Scientist: The target is exotoxin type A from Streptococcus pyogenes: QQDPDPSQLHRSSLVKNLQNIYFLYEGDPVTHENVKSVDQLLSHDLIYNVSGPNYDKLKTELKNQEMATLFKDKNVDIYGVEYYHLCYLCENAERSACIYGGVTNHEGNHLEIPKKIVVKVSIDGIQSLSFDIETNKKMVTAQELDYKVRKYLTDNKQLYTNGPSKYETGYIKFIPKNKESFWFDFFPEPEFTQSKYLMIYKDNETLDSNTSQIEVYLTTK

The starting minibinder is: SELYAAQKASFLIDQVIENVEAMVEHYEENAPEESEDYLAEKKIFEALVKEFDELEENNADSAALSALLAKLQTKEETLFKLIHQ

Folding the sequences together gives this model.
């Protein structure tokens, strides 16, 4: 996956209810350490009996059955951007946290000293700032890194607000050492649904925290 | 603030609508028959969604949106039970 053509990027000014994406990223992510799935509803999801502020179960939906099988019997760490709903495929109506992807093996994946990853930000074609994010994982999901980047840019650079964004387009690019780079659009299609937008994380893409680079490209309005 | 509270309620309402639409779509694609009770409750839910559109067009306050959220959540649960009985 190459750099996006400018025509592939969504424009923030056209997004109805853009403030919904602000609420997806302003809150804390769902995190759980050293947990094992207890059930599946579909062949490509995993269900965990874990508790948070407003849920007693968590479901993650993955790319396919092969990926779900890979993690089904492993102790994993979870890190994901959530939304709440009734788990309509469970045997009881329960509120659950729902995410896409966000799983990594727990065994052997912890860094005693968190790894800093430099994020380089270009605005209107000019490298304008850089900052660090951290992870305590050797292999870390793009979702975890993406959340940390968007949170920083929201808190400090008005990427998202409870109104309009400062920027008209934006994307994050992940550059792993030995695979193709890929990118996520910071803005959804004009009439997006929250769960459909979060499907960008379904592939559970993981990166070597020691060798991967991150770039952000923004255009002003 | 009032704006934040209203927007948060709208955010949660959108989540409920997404859940119900996904649940309904899955059920109708895979179910042989839809009961009269299901169809009646689905119509009630659809009317609440129209009420949401009206509240947003009229810049309703957070109290109105929160009251609607509670009604939508109740119907979400009712539809879930009808689908899984």
């Amino acid at each position: 996956q190459q750099d996006p053509d400018p025509s592939q990027l969504h424009r923030s000014s056209l997004v109805k209810n853009l403030q919904n994406i602000y609420f997806l990223y302003e809150g804390d992510p769902v995190t759980h350490e050293n947990v094992k799935s207890v059930d599946q509803l579909l062949s490509h999801d995993l269900i965990y009996n874990v508790s948070g502020p407003n849920y007693d179960k968590l479901k993650t939906e993955l790319k396919n059955q092969e990926m779900a099988t890979l993690f089904k019997d492993k102790n994993v760490d979870i890190y994901g951007v959530e939304y709440y709903h009734l788990c309509y495929l469970c045997e009881n109506a329960e509120r659950s946290a729902c995410i896409y992807g966000g799983v990594t093996n727990h065994e052997g994946n912890h860094l005693e000293i968190p790894k800093k990853i430099v994020v380089k930000v270009s605005i209107d074609g000019i490298q304008s700032l850089s900052f660090d994010i951290e992870t305590n994982k050797k292999m870390v999901t793009a979702q975890e890194l993406d959340y940390k980047v968007r949170k920083y840019l929201t808190d400090n650079k008005q990427l998202y607000t409870n109104g309009p964004s400062k920027y008209e387009t934006g994307y994050i690019k992940f550059i792993p050492k030995n695979k193709e780079s890929f990118w996520f659009d910071f803005f959804p299609e004009p009439e997006f649904t929250q769960s459909k937008y979060l499907m960008i994380y379904k592939d559970n893409e993981t990166l070597d925290s020691n060798t991967s680079q991150i770039e952000v490209y923004l255009t002003t309005k | 603030s009032e704006l934040y509270a209203a927007q948060k309620a709208s955010f949660l309402i959108d989540q409920v609508i997404e859940n119900v639409e996904a649940m309904v779509e899955h059920y109708e694609e895979n179910a042989p028959e839809e009961s009269e009770d299901y169809l009646a409750e689905k119509k009630i839910f659809e009317a609440l969604v129209k009420e949401f559109d009206e509240l947003e067009e009229n810049n309703a306050d957070s109290a109105a949106l929160s009251a609607l959220l509670a009604k939508l959540q109740t119907k979400e649960e009712t539809l879930f039970k009808l689908i899984h009985q």

Colleague: However plausible, all structures and binding effects here are predicted, not measured.

Scientist: What happens to affinity when F80A and H84K enter the binder?

Colleague: Predicted affinity falls, so the starting design remains the parent. In binder helix 3, Phe80 rests against target Cys87, Tyr88, Asn92 and Ala93; alanine reaches only Ala93. Lys84 meets target Glu91 but loses histidine's hydrogen bond to the Tyr88 backbone. Either swap could loosen the hold on this loop.

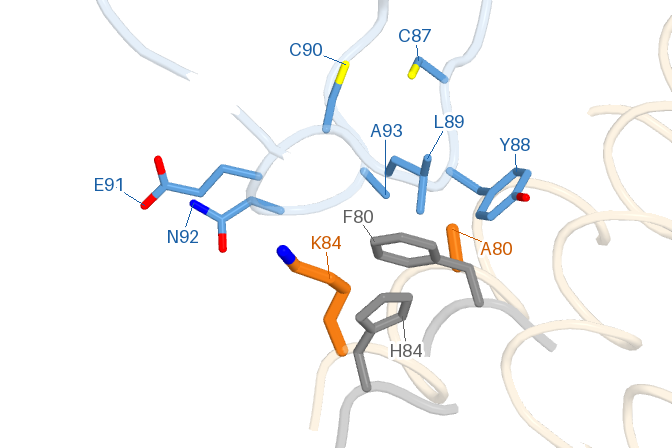
F80A and H84K, with old side chains gray, new ones orange and target residues Cys87 to Ala93 blue. Dashes in these pictures mark polar contacts in a single prediction; the text goes by what most predictions agree on, which may be fewer bonds.

Scientist: Would the D14N, Q15R variant be preferred over the parent?

Colleague: No, the parent is predicted to bind slightly better. In helix 1, Arg15 adds hydrogen bonds to target Glu82, Tyr83 and His85, but Asn14 loses aspartate's bond to target Asn20. Binder Glu18 also releases target Ser195, so the losses may outweigh the gains.

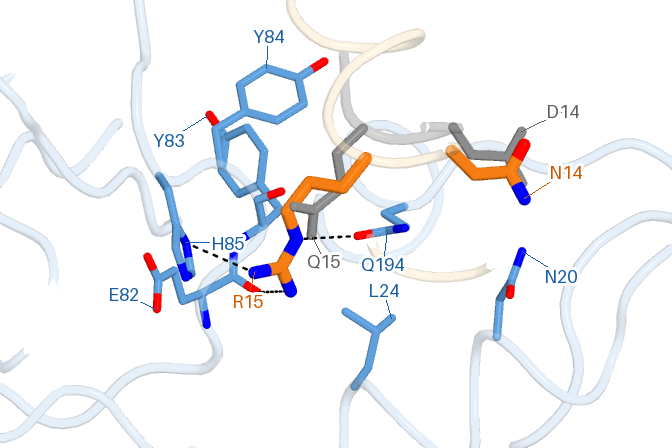
D14N and Q15R with target Asn20, Glu82, Tyr83, His85 and Gln194.

Scientist: Do E41Q and F80L cost us any binding?

Colleague: Yes, a great deal of predicted binding, and the binder has no reliable placement. Its Glu41, in helix 2, has no lasting target contact in the parent, so I suspect the missing Phe80 ring.

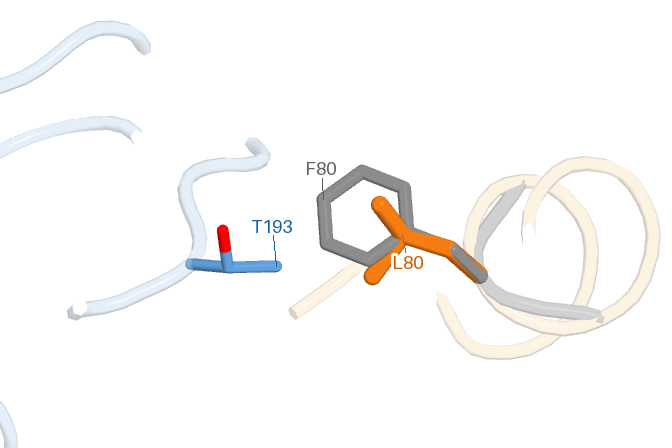
F80L with target Thr193, the old binder superimposed on the new pose.

Scientist: How does affinity respond to Q7T and Q73W?

Colleague: Computed affinity falls sharply, with no dependable pose. Binder Gln7 lies against target Phe23 and hydrogen-bonds to Asn162, which short, branched threonine may not manage. Binder Gln73 only grazes target Arg95, but bulky tryptophan could also interfere.

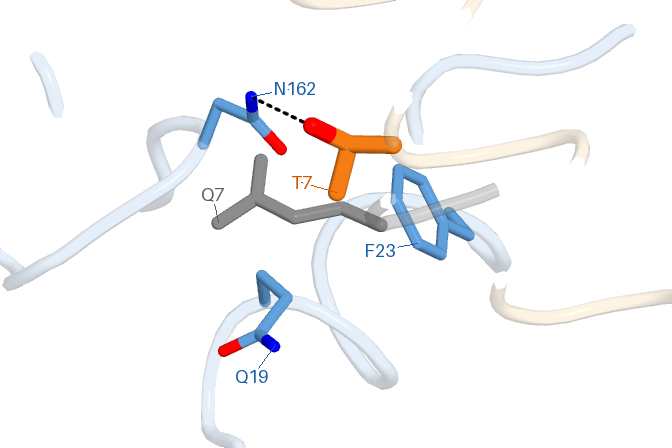
Q7T with target Gln19, Phe23 and Asn162.

Scientist: Would D37E with F80L beat the parent?

Colleague: No, the parent is expected to bind far better, and this variant's position is uncertain. Binder Asp37, in helix 2, has no steady target partner, so suspicion again falls on replacing Phe80.

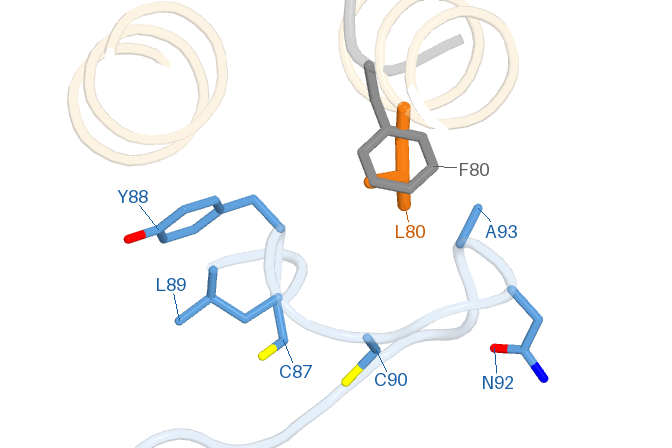
F80L with target Cys87, Tyr88, Asn92 and Ala93.

Scientist: Is there a cost to F11T and E56T?

Colleague: Yes, a large predicted loss, leaving no convincing pose. Binder Phe11 nestles among target Asn20, Phe23, Leu24 and Gln194, a partly hydrophobic patch that threonine probably cannot fill. Binder Glu56 merely brushes target Asn17, though its effect isn't separated.

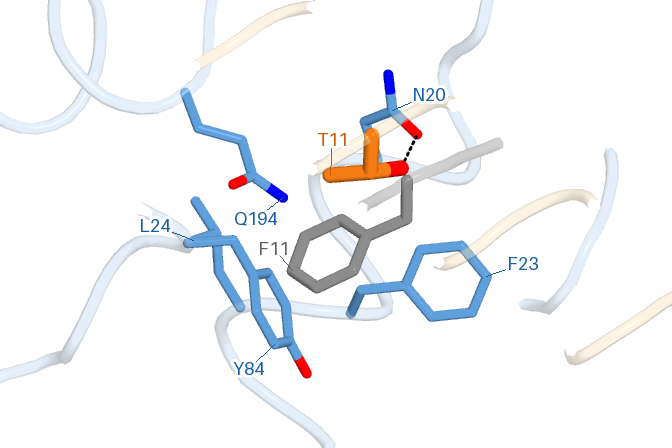
F11T with target Asn20, Phe23, Leu24 and Gln194.

Scientist: What happens to affinity with D14M and H84K?

Colleague: Predicted affinity rises, and this becomes the parent. Met14 trades the hydrogen bond to target Asn20 for packing against Asn17, while Lys84 gives up target Tyr88 and skims Glu91. Methionine may be easier to bury than charged aspartate, but neither swap is tested alone.

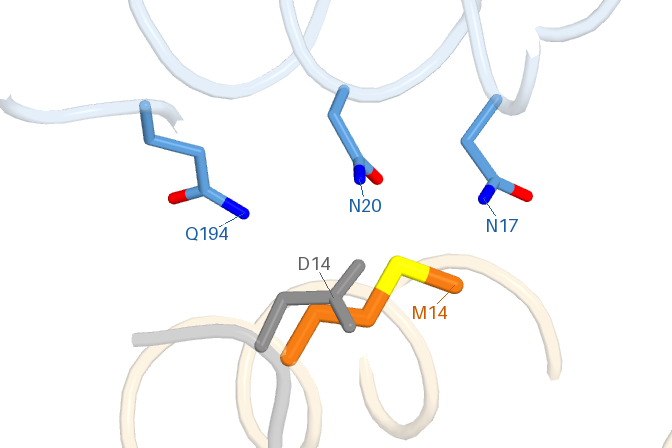
D14M with target Asn17, Asn20 and Gln194.

Scientist: Would the L3E, Q73R variant be preferred?

Colleague: No, the parent is predicted to bind better. Glu3 loses leucine's faint contact with target Asn162, while Arg73 gains a contact with target Glu94. Binder Phe11 also loses its backbone hydrogen bond to target Gln194. These mixed changes don't clearly explain the decline.

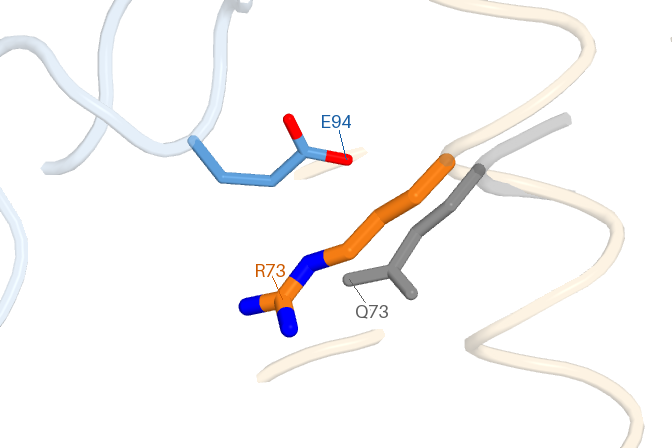
Q73R with target Glu94.

Scientist: Do Y4I and Q15V cost anything?

Colleague: Yes, modelled binding drops steeply, and no trustworthy pose emerges. Binder Tyr4 leans on target Phe23 and hydrogen-bonds to Glu26; binder Gln15 meets target Tyr84 and hydrogen-bonds to Gln194. Neither new side chain can make such bonds, which may explain the loss.

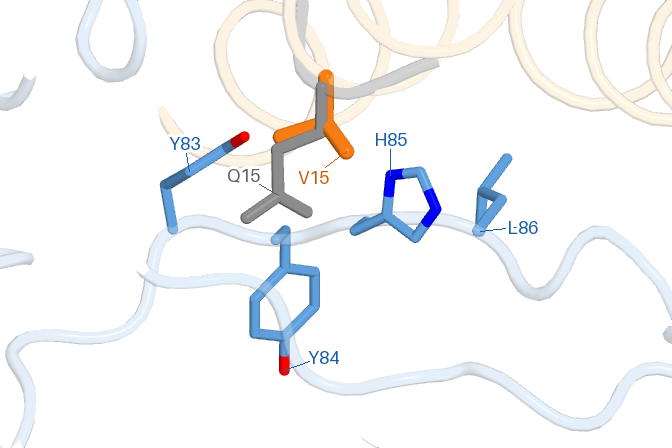
Q15V with target Tyr83 to Leu86, the old binder superimposed on the new pose.

Scientist: What do E18Y and F80L do to affinity?

Colleague: Predicted affinity plunges, with the placement unresolved. Binder Glu18 hydrogen-bonds to the backbone of target Gln194 and Ser195 and to the serine side chain, a role that suits a carboxylate. Tyrosine probably fits poorly, but F80L is already suspect.

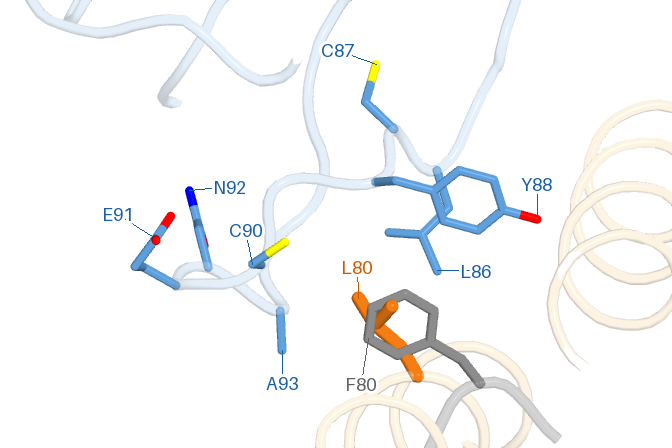
F80L with target Leu86, Tyr88 and Ala93.

Scientist: Would D53E with E77I be preferred?

Colleague: Probably not; the predictions lean toward the parent, which stays. Ile77, in helix 3, sits more fully against target Leu86, and binder position 53 remains without a steady contact. Binder Gln7 loses its bond to the target Asn162 side chain, possibly offsetting the added packing.

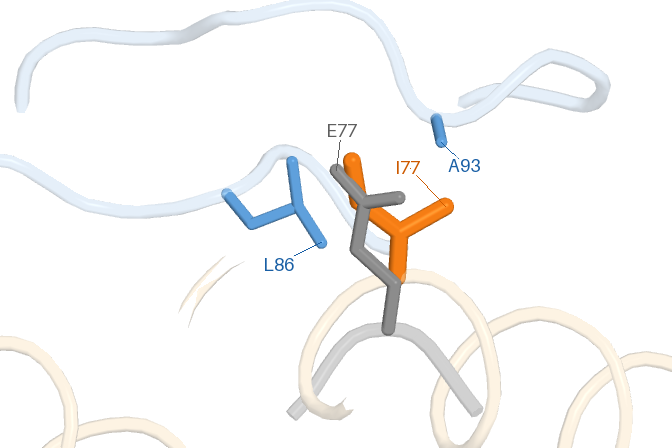
E77I with target Leu86 and Ala93.

Scientist: Do Q7N and Q73R cost us binding?

Colleague: No, they gain predicted binding, and both carry forward. Asn7 keeps glutamine's contacts with target Phe23 and Asn162, while Arg73 finds no steady partner. A shorter amide may sacrifice less flexibility on binding, though the contacts don't establish a cause. The binder's Phe11 backbone bond disappears here too, so it seems dispensable.

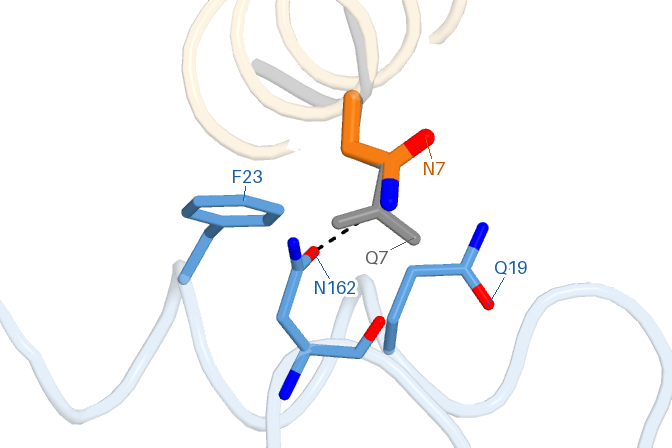
Q7N with target Gln19, Phe23 and Asn162.

Scientist: What happens to affinity with L3E and P32G?

Colleague: Computed affinity rises slightly, making this the parent. Glu3 grazes target Asn162 as leucine did, and binder loop position 32 has no lasting target contact before or after. The contacts leave this gain unexplained.

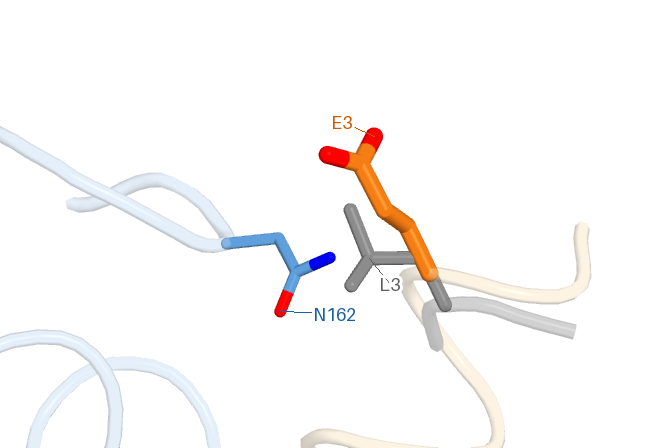
L3E with target Asn162.

Scientist: Would the M14D, F80L variant engage the target better?

Colleague: No, the parent is predicted to bind better. Asp14 exchanges packing on target Asn17 for a salt bridge to Lys16 and a hydrogen bond to Asn20. Leu80 touches the same target residues as phenylalanine, Leu86, Tyr88 and Ala93, though perhaps less snugly. Binder Asn7 also loses its bond to the target Asn162 backbone. Either swap could be responsible.

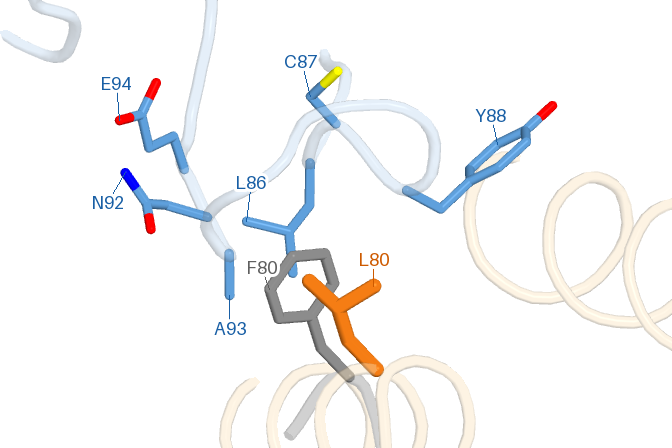
F80L with target Leu86, Tyr88 and Ala93.

Scientist: Is any binding lost with N19T and E76V?

Colleague: Yes, the predicted loss is large, with no settled pose. Binder Asn19 hydrogen-bonds to target His85, and binder Glu76 to target Tyr84 while touching Leu86. The short, branched replacements may fail to hold this loop.

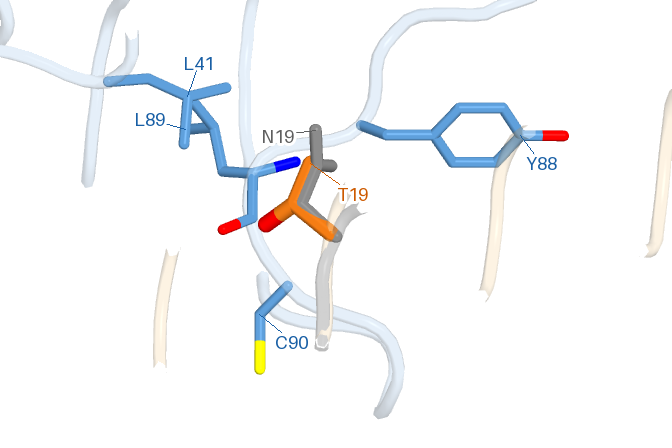
N19T with target Leu41 and Tyr88 to Cys90, the old binder superimposed on the new pose.

Scientist: How does affinity change with H26I and E76V?

Colleague: It is predicted to fall heavily, again without a reliable placement. Binder His26 rests against target Leu89, so its loss may matter. Both Val76 variants remove the carboxylate that bonds to target Tyr84, a plausible shared cause.

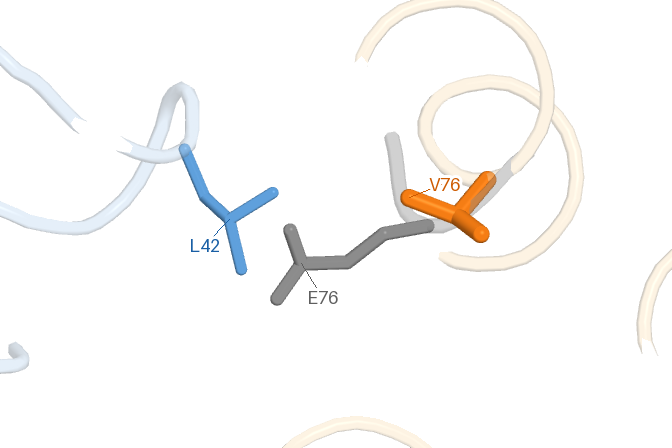
E76V with target Leu42, the old binder superimposed on the new pose.

Scientist: Which design is best overall?

Colleague: The one carrying L3E, Q7N, D14M, P32G, Q73R and H84K: SEEYAANKASFLIMQVIENVEAMVEHYEENAGEESEDYLAEKKIFEALVKEFDELEENNADSAALSALLAKLRTKEETLFKLIKQ

It is predicted to bind far better than the start, with moderate confidence in its interface.

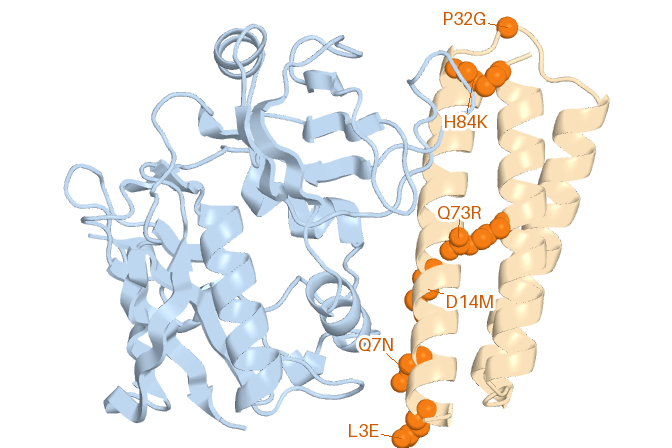
The final complex, with the target pale blue, the binder pale orange and side chains changed from the start as orange spheres.

Scientist: What does this target want from a binder?

Colleague: In binder helix 1, the predictions favor aromatic Tyr4 and Phe11 around target Phe23, a small amide at position 7 for target Asn162, and methionine at 14 against target Asn17. They also favor hydrogen-bonding side chains: binder Gln15 and Glu18 for target Gln194 and Ser195, and binder Asn19 and Glu76 for target His85 and Tyr84. Helix 3 fares best with Phe80 against target Leu86, Tyr88 and Ala93.

They argue against shrinking those aromatics or replacing those polar side chains with threonine or valine. Since the swaps come in pairs, each individual preference remains an inference.